# Mutating a minibinder against a PadR family regulator

The target is a PadR family transcriptional regulator from the Terrabacteria group.

Target sequence: MSLKHAVLGFLSIAPMSGYDLRKHMEESVAHFWPADQAQIYRTLGHLAADGLVDVRTIPQEGKPDRREHSITEAGLAELDSWLAAPVEYVPSREVFLVRLFFVGRLGTDRVRAVLEERAAEARELAAVLEQTREASEQALAAAGITPTLEMRLRLATLANGLVHARAELDWAQDLLAELTD

Starting binder: SREENERFKRRVRETAEEYLAMDIPDDVRALARYLMRAVDDDPDGSMEPPIERILLHVKELVHR

Predicted structure:
Amino acid sequence: MSLKHAVLGFLSIAPMSGYDLRKHMEESVAHFWPADQAQIYRTLGHLAADGLVDVRTIPQEGKPDRREHSITEAGLAELDSWLAAPVEYVPSREVFLVRLFFVGRLGTDRVRAVLEERAAEARELAAVLEQTREASEQALAAAGITPTLEMRLRLATLANGLVHARAELDWAQDLLAELTD
Amino acid sequence: SREENERFKRRVRETAEEYLAMDIPDDVRALARYLMRAVDDDPDGSMEPPIERILLHVKELVHR
Repeated sequence: MSLKHAVLGFLSIAPMSGYDLRKHMEESVAHFWPADQAQIYRTLGHLAADGLVDVRTIPQEGKPDRREHSITEAGLAELDSWLAAPVEYVPSREVFLVRLFFVGRLGTDRVRAVLEERAAEARELAAVLEQTREASEQALAAAGITPTLEMRLRLATLANGLVHARAELDWAQDLLAELTD
Repeated sequence: SREENERFKRRVRETAEEYLAMDIPDDVRALARYLMRAVDDDPDGSMEPPIERILLHVKELVHR
């Protein structure tokens, strides 16, 4: 499953605590692969039980023990096998578009509210993704680092999200303008 | 929250300090130092998304 492989992907970069993993996932992939904390920890448990991840408990004086997760050779093989496989097309489910398809029965004020809410969400996402892209690229440049292929691809998924958020904003604003005139 | 922002900053700072104590290449060292400055220059936490991405870059370069 895709959450399983997203988790293996992050652990292939470095060992991580569950907290580290959750934070990286929230800020790197949540715009196309959202997952809540319970799903992430449940997935880590399954991966450990299947031998794809090792868990090391690090005692801490005066603090809860730290649980560090490391990908195993079997976990890397599973990740590599999944990445090498043909991409499967899976139609997405768009709750917002279903709502928009039927909301006209509630009248123009609710229609405008739905579109204004969507535009505001798209604008906020675009702003966050743009800031994130610019700051990340600036940091690498300031350090004199040529991005690796992996870094470029991760920035490309961020850029993809920005393109989609801006398109959604433009579409919603155009529709709002049509309804107002 | 303020408490979550301070935990975030402490986590990032501690990780960067750990890497700076290691024998790492100069460009990776520069990125880790950049990361610490970015945390210090973000009092309202608005830069958490890019800071997390930069942290992930540092982790990748250190563990590569």

All structures and binding outcomes here are computational predictions, and none has been measured.

## I54F

Binder residue I54, in helix 3, rests against the target's A139. What happens when it becomes phenylalanine?

Prediction: The mutant falls far behind the starting design, and no reliable complex emerges. The aromatic ring may be too bulky to fit against this target helix.

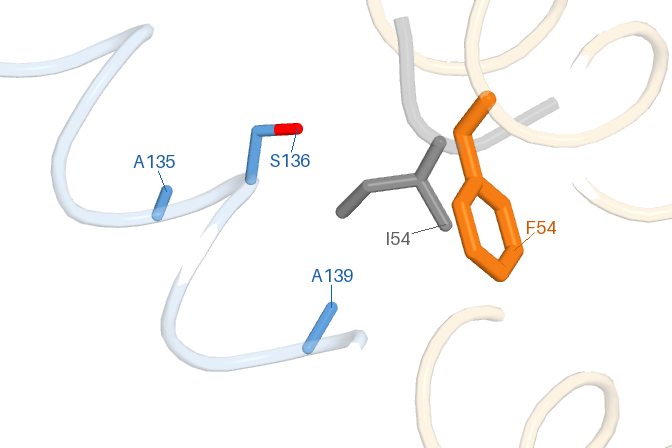
I54F overlaid on the earlier pose, with the old side chain gray, the new one orange and target residues A135, S136 and A139 blue. The close-ups each come from a single predicted structure, whose polar contacts are dashed; the discussion ignores those that don't recur across predictions.

## H57S

In binder helix 3, H57 hydrogen-bonds to the target's S136 and touches its L140 and M151. How does a small serine fare?

Prediction: The mutation is advantageous, and this mutant becomes the current lead. S57 only grazes target M151, while binder E14 gains a salt bridge to target K63. Removing the ring may let the binder settle more comfortably, outweighing the lost hydrogen bond.

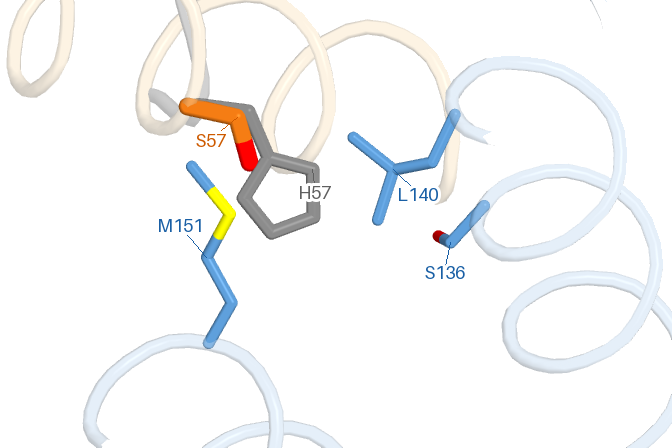
H57S beside target residues S136, L140 and M151.

## F8Q, R10Q and E60I

In binder helix 1, F8 brushes target Y19 and K23, and R10 lies near the similarly charged target K63. In helix 3, E60 touches target I13 and pairs with target R154, close to the target's acidic E150. What if all three change?

Prediction: The combination is severely damaging. Neither glutamine keeps a lasting contact, and I60 retains only target I13. Binder E14 and E48 also lose their salt bridges. Lost charge pairing may contribute, but no single mutation can be blamed.

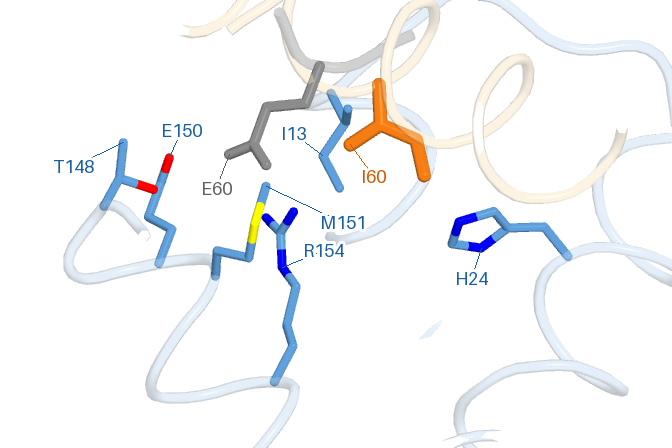
E60I with target residues including I13, E150 and R154.

## K59I

The binder's K59, in helix 3, touches target A14, forms a salt bridge with target D20 and hydrogen-bonds to target H24. What does isoleucine do here?

Prediction: This is a much poorer predicted binder than the current lead. I59 has no steady partner, and binder E14 loses its salt bridge. The shorter, branched side chain probably cannot reach the surface that lysine does.

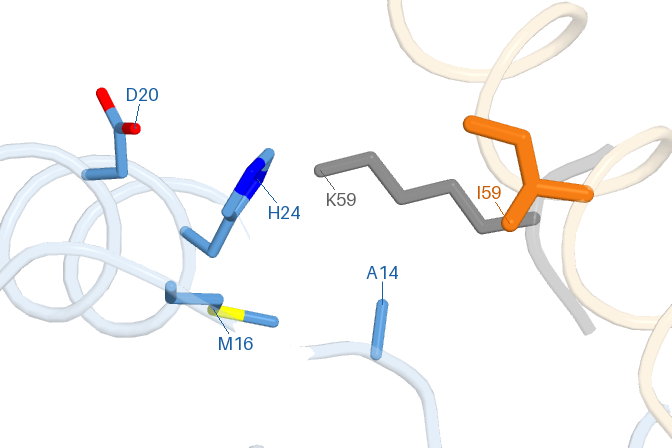
K59I with target residues A14, M16, D20 and H24.

## L31I

L31, in binder helix 2, nestles against the target's A139, A143 and I145. Does switching to its isomer matter?

Prediction: The mutant comes out far behind. I31 keeps target A143 and I145 and exchanges A139 for L140. That small shift does not explain so large a drop, though branching nearer the backbone may suit the helix less well.

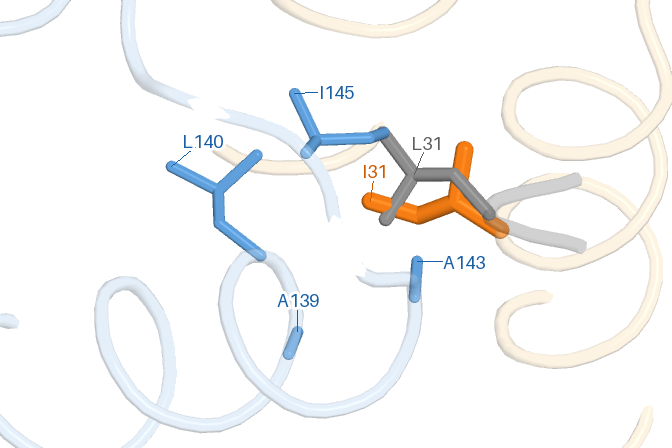
L31I among target residues A139, L140, A143 and I145.

## R11N

In binder helix 1, R11 lies against the target's Y19, D20 and K23, making a salt bridge with D20. How does neutral asparagine compare?

Prediction: The mutation is tolerated without a gain and is not kept. N11 still touches target Y19 and hydrogen-bonds to target D20. New backbone hydrogen bonds involving binder F8 and E52 may help offset the missing salt bridge.

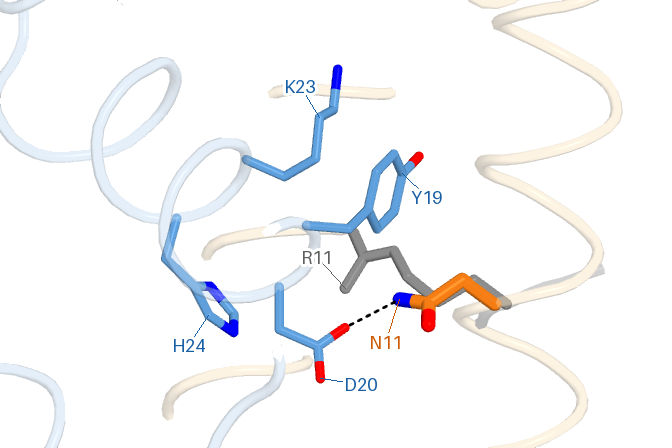
R11N with target residues Y19, D20, K23 and H24.

## E48Y, L56S and E60R

Along binder helix 3, E48 pairs with target K23, L56 sits against target F10, I13 and H24, and E60 pairs with target R154. What follows from replacing them together?

Prediction: The mutant falls far behind and cannot be placed reliably on the target. Removing two acidic partners and a hydrophobic contact could all contribute, as could putting arginine near target R154, but these effects cannot be separated.

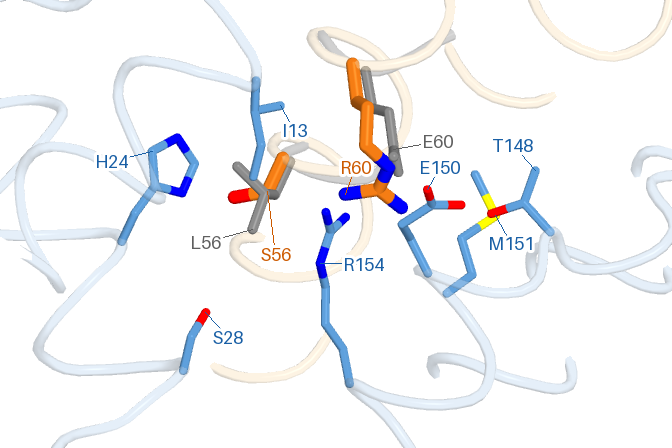
E60R and L56S overlaid on the earlier pose, near target residues including I13, H24, E150 and R154.

## Y34W

Binder Y34, in helix 2, covers the target's A139 and A142. What is the effect of a larger ring?

Prediction: The mutant is about level with the current lead, so tyrosine stays. W34 touches only target A139, and the contacts gained and lost elsewhere may roughly cancel.

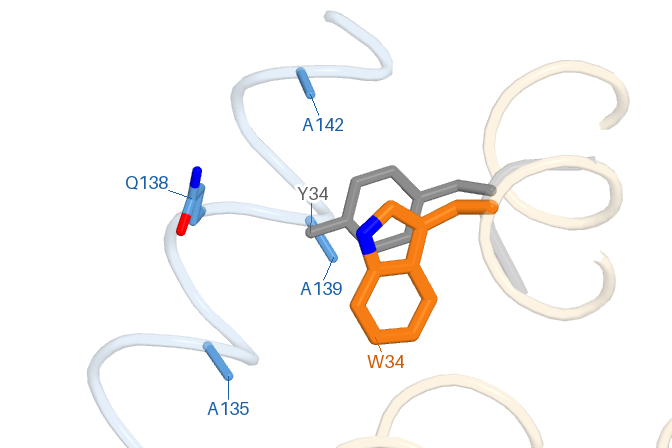
Y34W with target residues A135, Q138, A139 and A142.

## S46R

S46 sits in a binder loop and just grazes target Q131. Does a long, positive side chain change anything?

Prediction: Predicted binding is essentially unchanged, and serine is retained. R46 makes the same marginal contact, suggesting that this position contributes little to the interface.

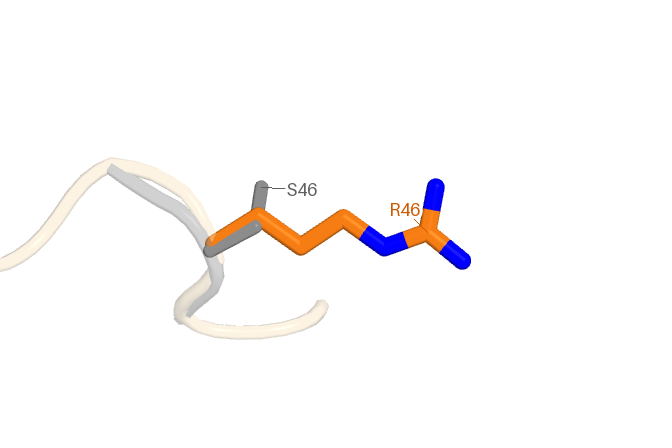
S46R, with no target residue near enough to be drawn.

## A38M

A38, in binder helix 2, has no lasting contact with the target. How does methionine fare in its place?

Prediction: The mutant comes out ahead and becomes the current lead, carrying H57S with it. M38 only brushes target A135 and A139, but binder F8, L31 and I54 gain contacts with target K23, L140 and S136, respectively. The benefit may therefore be indirect, through adjusted packing of the binder's helices.

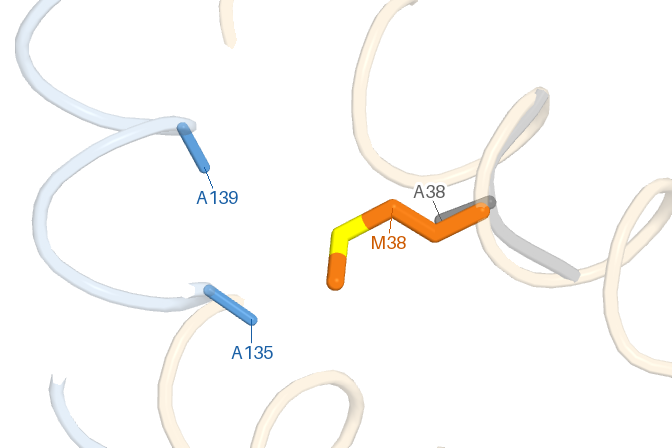
A38M beside target residues A135 and A139.

## E14Y, A30I and I54M

Binder E14 in helix 1 pairs with target K63, A30 in helix 2 touches target A143, and I54 in helix 3 meets target S136 and A139. What comes of one mutation in each helix?

Prediction: Together they are severely damaging, leaving no dependable model of the complex. Crowding at positions 30 or 54 and loss of the salt bridge are plausible causes, though none is tested alone.

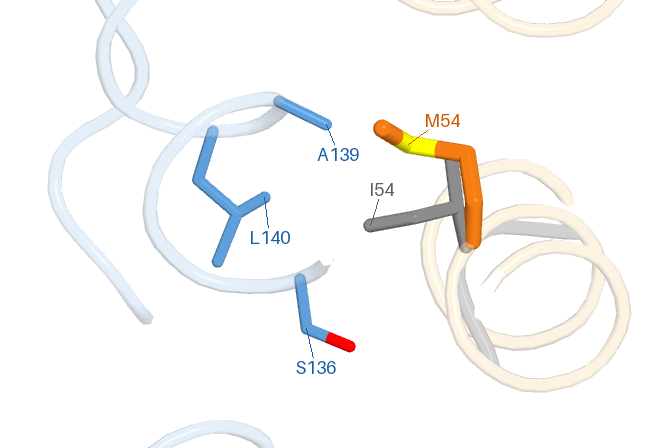
I54M overlaid on the earlier pose, with target residues S136, A139 and L140.

## E52A, R53N and K59M

In binder helix 3, E52 touches target K23 and E27 and hydrogen-bonds to target H24. R53 bonds to the backbone of target S28 and R154, while K59 engages target A14, D20 and H24. What if all three become uncharged?

Prediction: This is a better predicted binder, and all three mutations join the current lead. A52 has a backbone hydrogen bond with target H24. N53 hydrogen-bonds to target S28 and the backbone of target E27, and touches target T132. M59 lies against target A14 and M16.

Unlike isoleucine, flexible methionine may reach far enough to replace lysine's polar bonds with hydrophobic packing. The credit, however, belongs to the three mutations as a set.

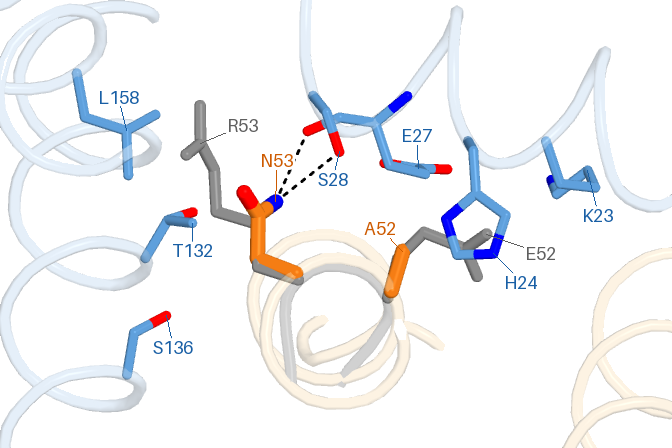
R53N and E52A with target residues including H24, E27, S28 and T132.

## P49A

P49, near the start of binder helix 3, contacts the target's E27, V128 and T132. How does alanine compare?

Prediction: The mutation is tolerated but brings no advantage, so proline stays. A49 keeps target E27 and T132, and binder P50 picks up target Q131. The proline ring appears dispensable.

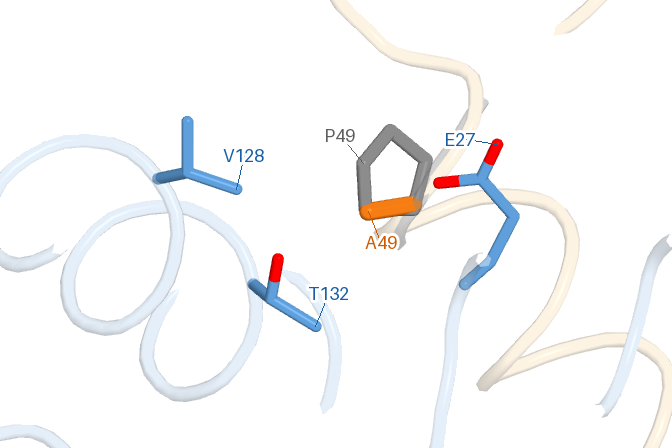
P49A with target residues E27, V128 and T132.

## D27F

D27, in binder helix 2, leans on I145 in a target loop. What happens with phenylalanine beside this hydrophobic residue?

Prediction: The mutant comes out far behind. F27 hardly reaches target I145, and binder L31, N53 and S57 lose contacts with target L140, T132 and M151, respectively. The bulky ring may disturb how the binder sits.

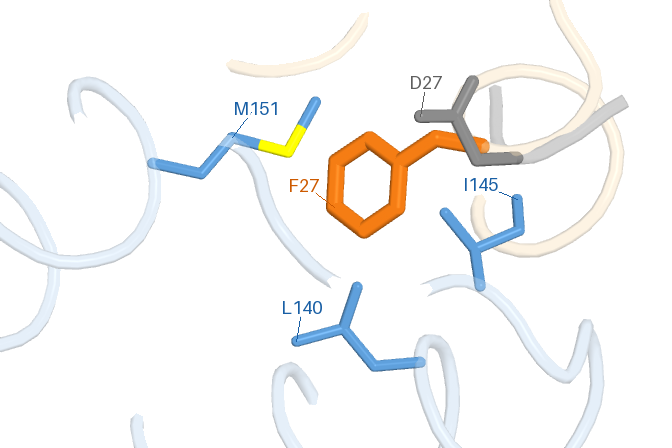
D27F with the old binder overlaid on the new pose, near target residues L140, I145 and M151.

## M47R, I54Y and R64E

The binder's loop residue M47 touches target Q131, I54 in helix 3 meets target S136 and A139, and the terminal R64 skims target T148. How do these three replacements fare?

Prediction: The result is a far poorer predicted binder with no trustworthy bound arrangement. Tyrosine may crowd the target helix, as proposed for I54F, although the other mutations could also matter.

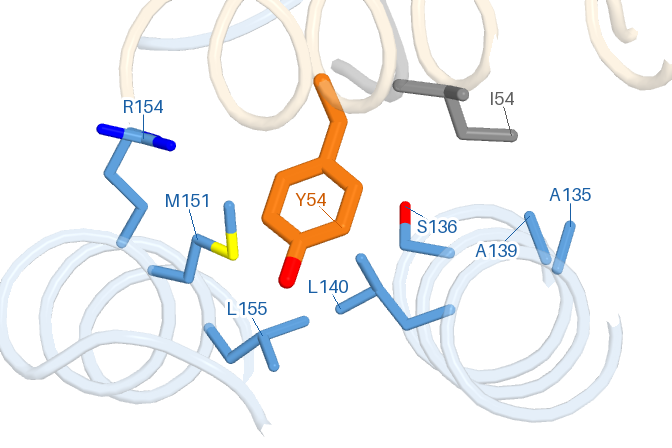
I54Y overlaid on the earlier pose, near target residues including S136, A139 and L140.

## D27N

Binder D27, in helix 2, still rests against target I145. What if it becomes asparagine, similar in size but neutral?

Prediction: The mutant is about even with the current lead and is not carried forward. N27 preserves the contact with target I145. Taken with D27F, this suggests that size or polarity matters more here than charge.

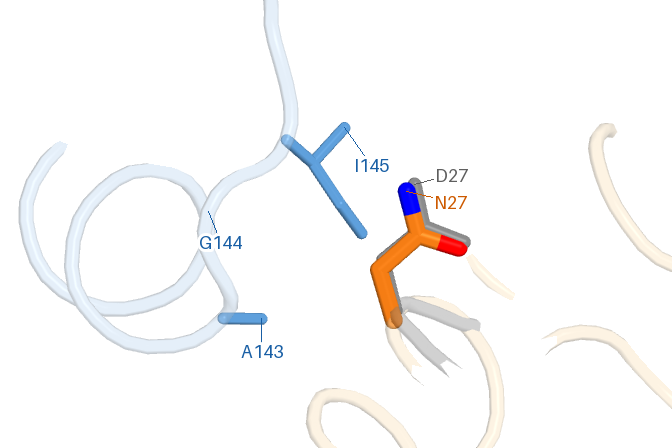
D27N beside target residues A143, G144 and I145.

## The resulting design

The best design carries A38M, E52A, R53N, H57S and K59M. It is predicted to bind far better than the starting design, with a confidently modelled interface.

Final binder: SREENERFKRRVRETAEEYLAMDIPDDVRALARYLMRMVDDDPDGSMEPPIANILLSVMELVHR

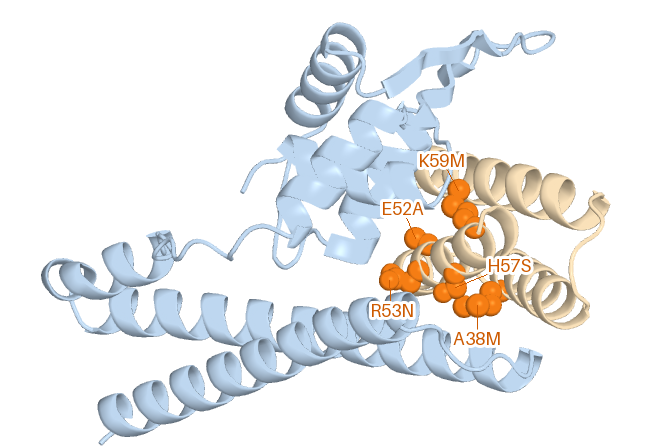
The final complex, with the target pale blue, the binder pale orange and side chains that differ from the start as orange spheres.

## What does this target want from a binder?

The predictions favor an interface built around binder helix 3. Isoleucine at 54 fits against target S136 and A139, L56 meets target F10 and H24, and a small serine at 57 suits the space beside target M151. A52, N53 and M59 are favored as a group, combining hydrogen bonds around target H24 to S28 with packing against target A14 and M16.

In binder helix 2, the predictions favor leucine at 31 against the target's hydrophobic patch from A139 to I145, methionine at 38 and a small polar residue at 27. Binder E14, E48 and E60 pair with target K63, K23 and R154 and seem worth keeping, although they are changed only in combinations. Binder positions 11, 34, 46 and 49 each accept the one substitution tried.

The changes to avoid, according to the predictions, are phenylalanine at binder positions 27 or 54 and isoleucine at 31 or 59. Hydrophobic side chains appear to suit this target only where their shape and reach match its surface.